The target is subunit Rpo11 of the DNA-directed RNA polymerase from a Nitrososphaeria archaeon, possibly a single domain of it: MEVKLAAKGPNYIELELTGIDFGIVGSLQEILNNYNEVEYAGANLTHPLLNKIRFVLRTRGDSSPEEVLERGLSELSQTAKNLRAVIEELLR

The starting binder is a nanobody, numbered sequentially along its chain: EVKLVESGGGLVQPGGSLRLSCAASGSISDFRLIGWYRQTPGKQRDLVADIISGIGTFYGDSVKGRFTISRDNTKNTVYLQMNSLKPEDTAVYYCYGPDNDVNEYWGQGTQVTVSS

Predicted starting complex, target first:
């Protein structure tokens, strides 16, 4: 997995992601789009065979895109941990 | 050297209109985003409007419906049409864009004053 910073500004961060499943990035996008601080979060496959993804986060107002992105990543990680715990309990 | 140069600021009465221009010395197609921030004395810069490459246009809540951002790639210029101007729109307006190599560019600013 490779992550490259393509651009950054006061309300903007753009990443190029290679070698990560698009579904994982889509879950992050959905989490971020539920935040009031987020104007736009989106992911596109730019090269399907290479699984190369353009990821864009644009925030509103005084919201730092780096801090908002970190919060989204933390929530995604916690969701995966919760899923694991529920399944482990189910399977005993 | 890449430069962004704003023009079109001035003094206007409430309810009036102004059109700001931002001319780029390089190609504006190289910017991942290009748009406008504004700043009043003693406050941080507020995002007014921007165009995100391949995605679309976005506006701050206080200007939505009154301001329109557009671009002309043949003239390397971005415009901000400001209608129904209010005293609270008084600020220095800055053109802004990050390029595709993580460089950020700011214009020198143009003053907009809305007063009777």
């Amino acid at each position: 997995m490779e992550v490259k910073l393509a651009a950054k500004g006061p309300n903007y961060i753009e990443l190029e992601l290679t070698g990560i499943d698009f579904g994982i990035v889509g879950s992050l996008q959905e989490i971020l789009n539920n935040y009031n601080e987020v104007e736009y979060a989106g992911a596109n496959l730019t090269h399907p065979l290479l699984n190369k993804i353009r990821f864009v986060l644009r925030t509103r107002g005084d919201s730092s895109p780096e801090e908002v992105l970190e919060r989204g990543l933390s929530e995604l990680s916690q969701t995966a941990k919760n899923l694991r715990a529920v399944i482990e309990e189910l399977l005993r | 050297e890449v430069k962004l140069v704003e023009s079109g600021g001035g003094l206007v009465q409430p309810g009036g209109s102004l059109r700001l221009s931002c001319a780029a010395s390089g190609s504006i197609s190289d910017f991942r985003l290009i748009g406008w921030y504004r700043q009043t004395p003693g406050k941080q810069r507020d995002l007014v409007a921007d165009i995100i490459s391949g995605i679309g246009t976005f506006y701050g809540d206080s200007v939505k419906g009154r301001f329109t951002i557009s671009r002309d790639n043949t003239k390397n210029t971005v415009y901000l049409q400001m209608n129904s101007l209010k005293p609270e729109d008084t600020a220095v307006y800055y053109c802004y864009g990050p390029d595709n190599d993580v460089n950020e560019y700011w214009g020198q600013g143009t003053q907009v004053t809305v007063s009777s």

The site is mostly β-strand. The nanobody's CDR3 lies along target residues Leu5 to Pro10, CDR1 meets Ala7, Tyr12 and Glu14, and CDR2 covers Tyr12, Glu39, Tyr40, Arg54, Val56 and Arg58. Framework residues reach the target's Pro10–Asn11 loop and Arg58.

Every structure and effect described here is a prediction, and none rests on a binding measurement. Each mutant is built on and compared with the reference, the best design so far.

## Mutant 1, in CDR2

We begin with isoleucine 55 to phenylalanine, replacing a side chain that rests on target Tyr40 and Val56. Computed binding goes down sharply. The ring keeps both neighbours and reaches target Gly42, Ala43 and Arg54, while binder Asp50 packs closer to target Arg58. The added contacts do not explain the loss, though the ring may fit less comfortably.

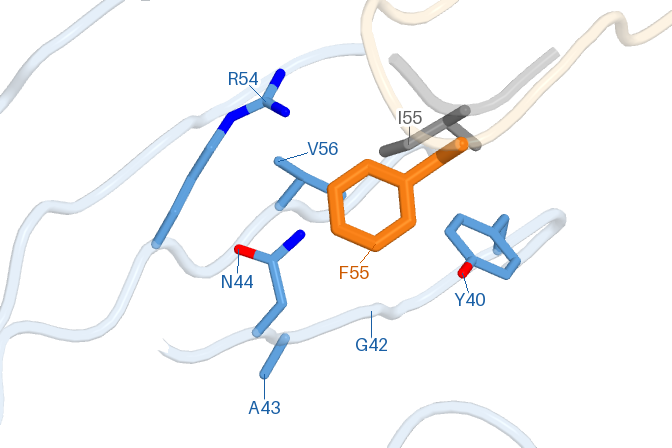
Isoleucine 55 to phenylalanine near target Tyr40, Arg54 and Val56, with the old side chain gray, the new one orange and target residues blue. Throughout, dashed lines are the polar contacts of just the one model drawn; the text counts only contacts that most of the models share.

## Mutant 2, in CDR3

Proline 98 to tryptophan changes a residue that touches target Ala7. This mutant ranks far worse, and the nanobody cannot be placed reliably. The indole is probably too large for the space beside the strand.

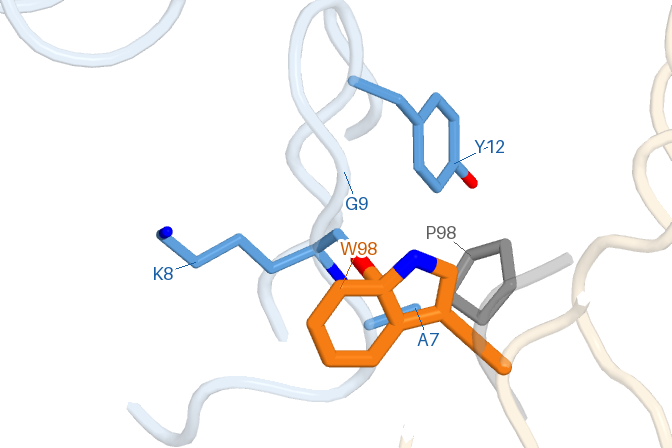
Proline 98 to tryptophan, with target Ala7, Lys8, Gly9 and Tyr12.

## Mutant 3, in CDR2

Isoleucine 55 to proline returns to the contact with target Tyr40 and Val56. It is predicted to destabilize the complex severely, leaving no trustworthy model. Proline has less reach and restricts the backbone, and either could disturb the loop's fit.

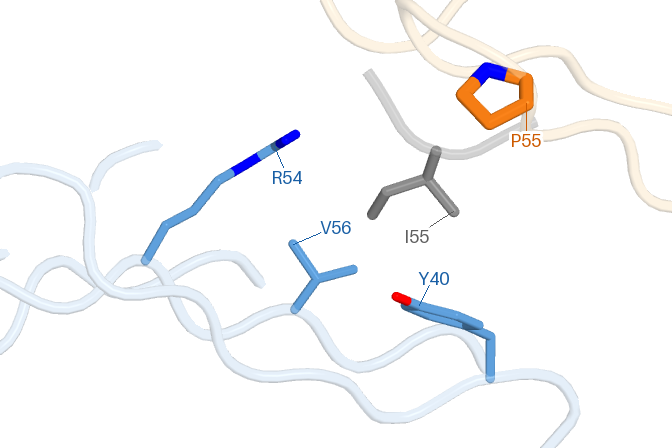
Isoleucine 55 to proline, laid onto the reference pose, with target Tyr40, Arg54 and Val56.

## Mutant 4, in CDR3

Valine 102 to glutamate puts a charge where the valine leans on target Leu5. Computed binding goes down. The glutamate only grazes Leu5, presumably because a carboxylate is a poor partner for leucine. Elsewhere, binder Arg32 packs against target Glu14, and binder Lys64 approaches the like-charged target Arg60.

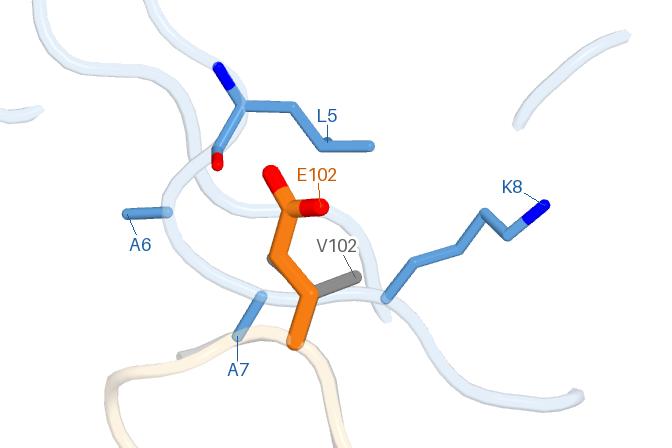
Valine 102 to glutamate, with target Leu5 through Lys8.

## Mutant 5, in CDR2

Asp50 forms a salt bridge with target Arg58, and the substitution is aspartate 50 to tryptophan. The mutant ranks much worse and has no dependable placement. Losing the charge while adding so much bulk is the likely cause.

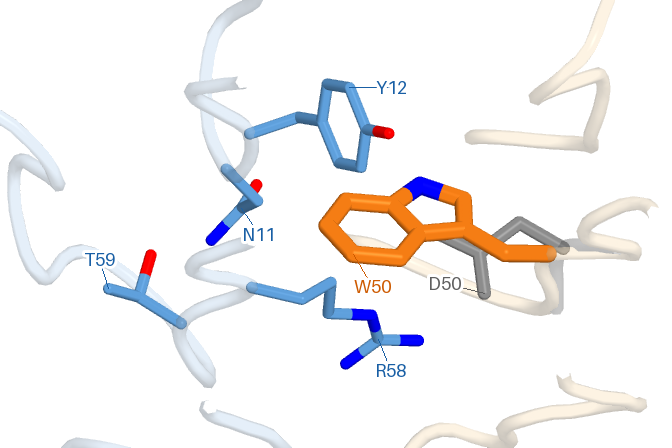
Aspartate 50 to tryptophan, laid onto the reference pose, with target Asn11, Tyr12, Arg58 and Thr59.

## Mutant 6, in CDR3

Proline 98 to leucine revisits the contact with target Ala7. It is predicted to stabilize the complex and becomes the reference. Leucine keeps Ala7 and adds target Lys8, Gly9 and Tyr12. Binder Val102 gains a main-chain hydrogen bond with target Ala6, although binder Trp106 leaves target Pro10. Leucine seems to fill space that proline left open, and may let the loop settle against the strand.

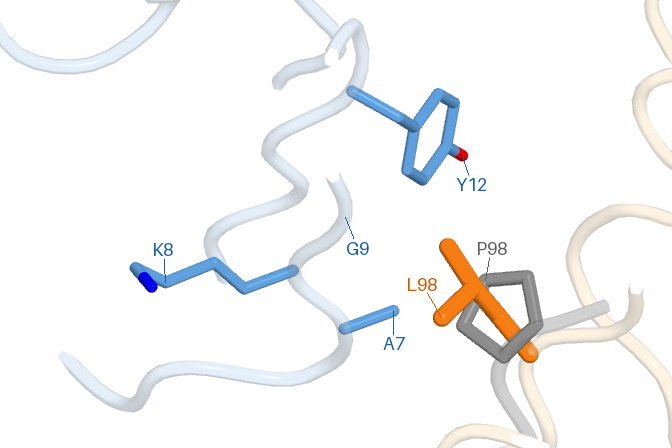
Proline 98 to leucine, with target Ala7, Lys8, Gly9 and Tyr12.

## Mutant 7, in CDR2

Isoleucine 52 to leucine moves the branch of a side chain lying against target Tyr12 and Arg58. Computed binding goes down steeply, and the docking becomes uncertain. Since size and hydrophobicity are preserved, shape probably matters here.

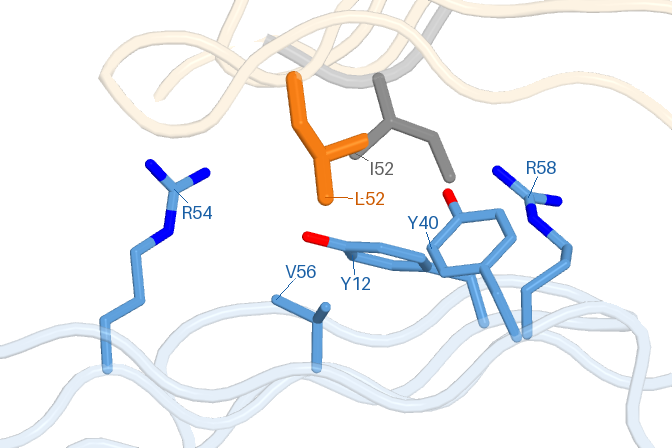
Isoleucine 52 to leucine, with target Tyr12, Tyr40, Arg54, Val56 and Arg58.

## Mutant 8, in CDR3

Leucine 98 to isoleucine alters the residue now spanning target Ala7, Lys8, Gly9 and Tyr12. It ranks worse. Isoleucine holds only Ala7 and Tyr12, and the hydrogen bond from binder Val102 to target Ala6 disappears. Branching next to the backbone appears to hinder the close approach that leucine allows.

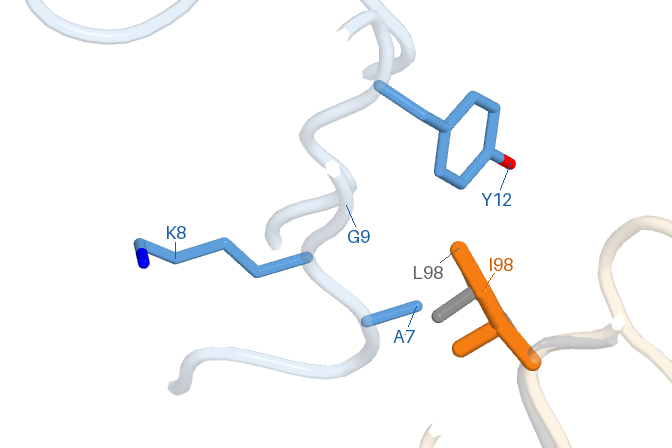
Leucine 98 to isoleucine, with target Ala7, Lys8, Gly9 and Tyr12.

## Mutant 9, in CDR3

Leucine 98 to phenylalanine presents a ring to the same four target residues. The substitution is predicted to destabilize the complex greatly and yields no reliable pose. Together with tryptophan, it suggests that aromatics are too bulky here.

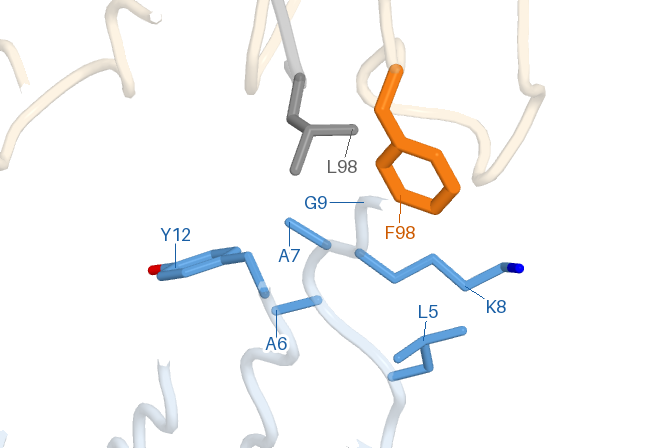
Leucine 98 to phenylalanine, with target Leu5 through Gly9 and Tyr12.

## Mutant 10, in CDR2

Aspartate 50 to glutamate lengthens the acid paired with target Arg58 by one methylene. Computed binding goes down a long way, with no convincing arrangement of the two proteins. Charge alone seems insufficient, and the carboxylate probably needs to sit at aspartate's distance.

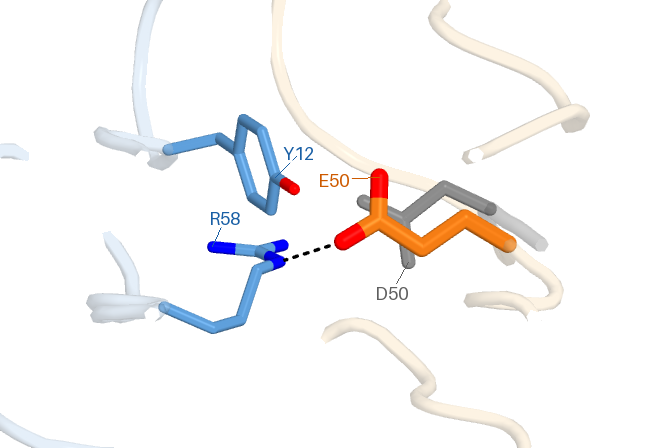
Aspartate 50 to glutamate, with target Tyr12 and Arg58.

## Mutant 11, in CDR2

Isoleucine 55 to leucine offers target Tyr40 and Val56 an isomer of their usual partner. It ranks far worse, and its position on the target is unresolved. With phenylalanine and proline, this points to a need for isoleucine's particular shape.

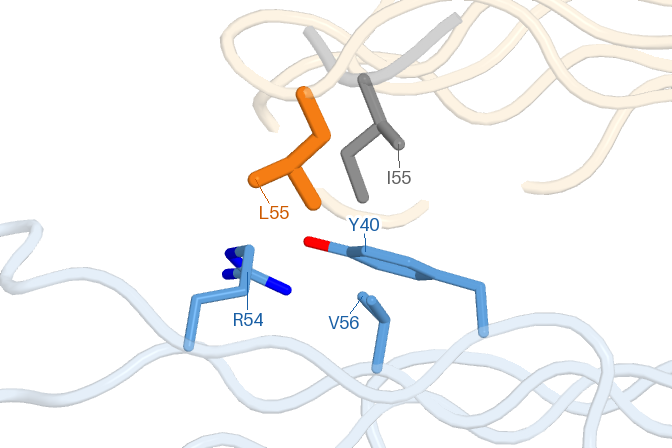
Isoleucine 55 to leucine, with target Tyr40, Arg54 and Val56.

## Mutant 12, in CDR2

Isoleucine 52 to tyrosine introduces a phenol at the contact with target Tyr12 and Arg58. The complex is predicted to be strongly destabilized, and no credible pose emerges. Tyrosine can stack on such residues, but a space that disfavors even leucine is unlikely to admit it.

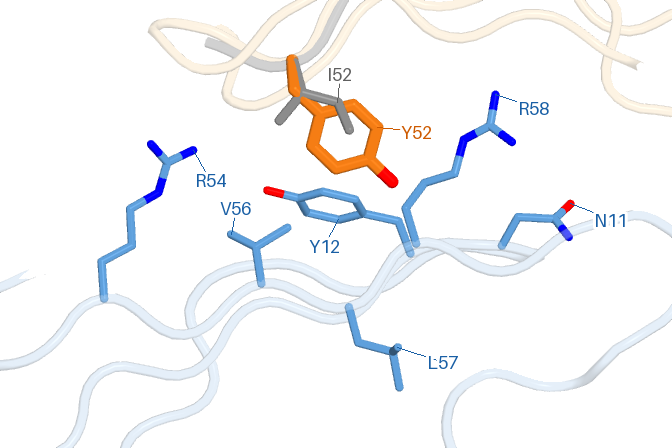
Isoleucine 52 to tyrosine, laid onto the reference pose, with target Asn11, Tyr12, Arg54 and Val56 through Arg58.

## Mutant 13, in CDR3

Tyrosine 96 to leucine removes a ring that sits against target Pro10. Computed binding goes up, and this mutant becomes the reference, retaining Leu98. Leu96 hardly meets Pro10, but binder Trp106 returns to it, while binder Leu98 lets go of target Ala7. The smaller side chain may make room for the tryptophan, though the contacts leave the cause uncertain.

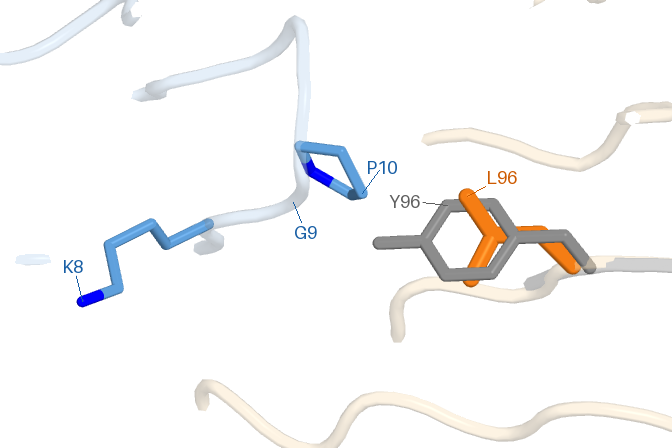
Tyrosine 96 to leucine, with target Lys8, Gly9 and Pro10.

## Mutant 14, in CDR2

Aspartate 50 to serine gives target Arg58 a small neutral group in place of its salt-bridge partner. The mutant ranks much worse. Serine makes no consistent contact and the nanobody shifts: its Tyr37 leaves target Pro10 and Asn11 for Glu39, and its Arg32 replaces Leu33 against target Tyr12. The salt bridge probably helps fix the orientation.

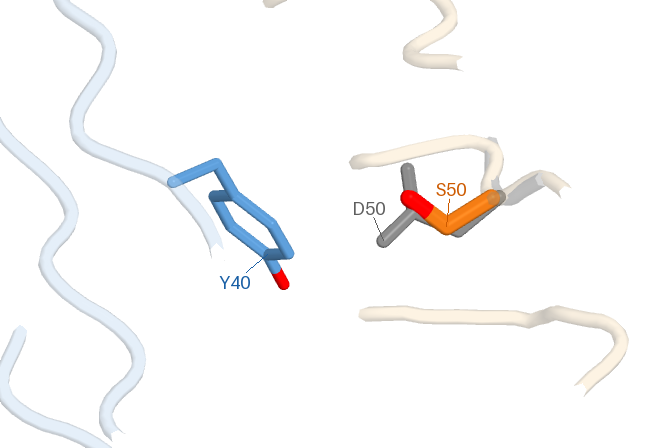
Aspartate 50 to serine, with the reference binder laid onto the new pose and target Tyr40 shown.

## Mutant 15, in CDR2

Phenylalanine 58 to leucine trims a binder side chain that covers target Glu39, Tyr40 and Arg58. This is predicted to destabilize the complex markedly. Leucine keeps only Tyr40, and the pose moves. Binder Tyr37 trades target Pro10 and Asn11 for a hydrogen bond to Arg58, and binder Leu33 loses target Tyr12. A broad, flat ring seems necessary to span this patch.

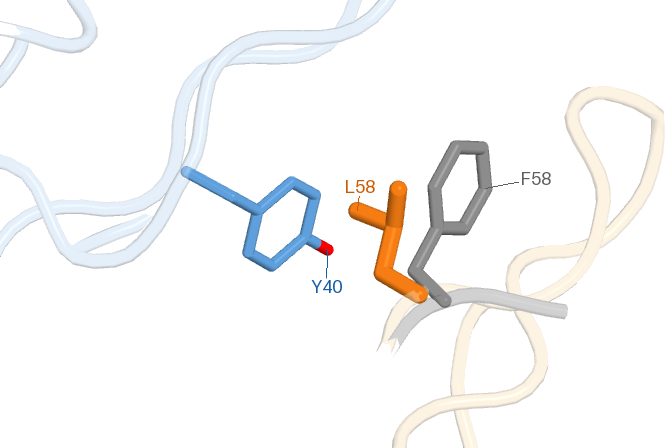
Phenylalanine 58 to leucine, with the reference binder laid onto the new pose and target Tyr40 shown.

## Mutant 16, in CDR3

Aspartate 99 to arginine reverses the charge of a residue that only brushes target Ala6 and Ala7. Computed binding is essentially unchanged, and the reference stays. Arginine is equally peripheral, which probably explains the tolerance. Binder Glu104 gains contact with target Gly9, while binder Val102 loses its packing and hydrogen bond with target Ala6.

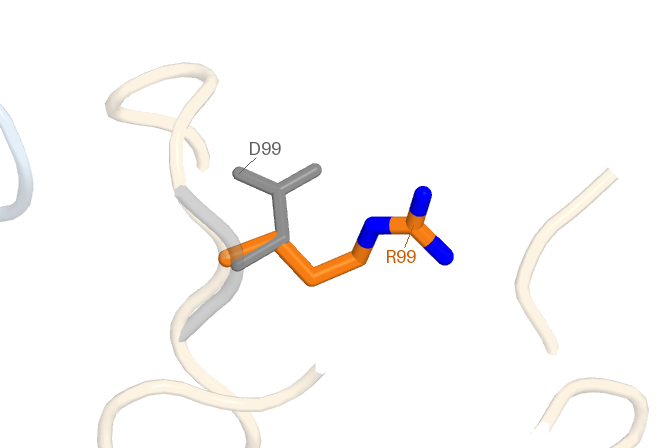
Aspartate 99 to arginine, with no target residue close enough to be drawn.

## Mutant 17, in CDR2

Serine 53 to glycine strips the side chain from a residue that makes a backbone hydrogen bond with target Arg54. It ranks far worse. That bond survives, yet the nanobody slides much as in mutant 15, with its Tyr37 leaving target Pro10 and Asn11 and its Leu47 leaving Asn11. Glycine's flexibility may loosen the shape of CDR2.

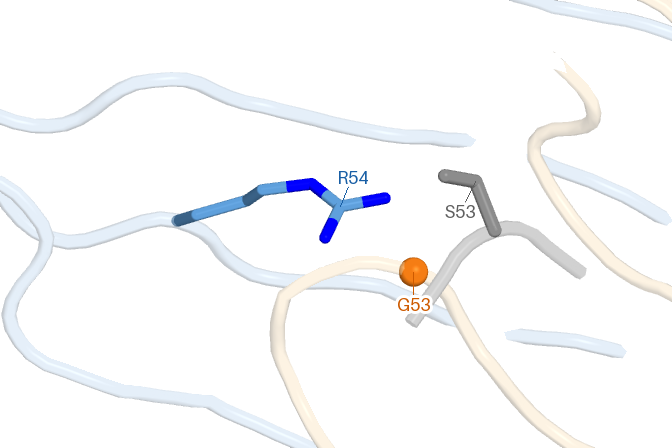
Serine 53 to glycine, with target Arg54.

## The resulting design

The best design is mutant 13, carrying proline 98 to leucine and tyrosine 96 to leucine. It ranks better than the starting nanobody, and its interface is predicted with confidence.

Its sequence is: EVKLVESGGGLVQPGGSLRLSCAASGSISDFRLIGWYRQTPGKQRDLVADIISGIGTFYGDSVKGRFTISRDNTKNTVYLQMNSLKPEDTAVYYCLGLDNDVNEYWGQGTQVTVSS

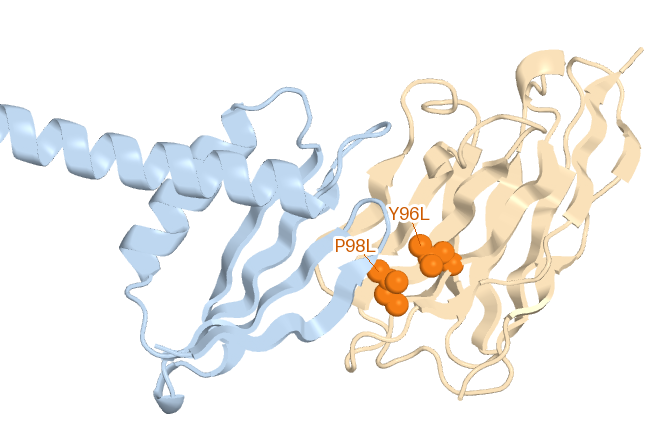
The final complex, with the target pale blue, the binder pale orange and the side chains that differ from the start as orange spheres.

## What this target wants

The predictions favor a precisely shaped CDR2. The binder's Asp50 pairs with target Arg58, Ile52 fits against Tyr12 and Arg58, Ile55 against Tyr40 and Val56, and Phe58 across Glu39, Tyr40 and Arg58. Binder Ser53 appears to support the loop. Even conservative substitutions here carry large predicted costs, often with loss of the hold that binder Tyr37 has on the target's Pro10–Asn11 loop or of any reliable pose.

In CDR3, the predictions favor aliphatic side chains: Leu98 against target Lys8, Gly9 and Tyr12, Val102 against Leu5 and Ala6, and Leu96, which may leave room for binder Trp106 on Pro10. Binder position 99 accepts either charge tested. The models argue against aromatics or isoleucine at 98, an acid at 102, glycine at 53, and departures from the length, charge or branching of the CDR2 contact residues.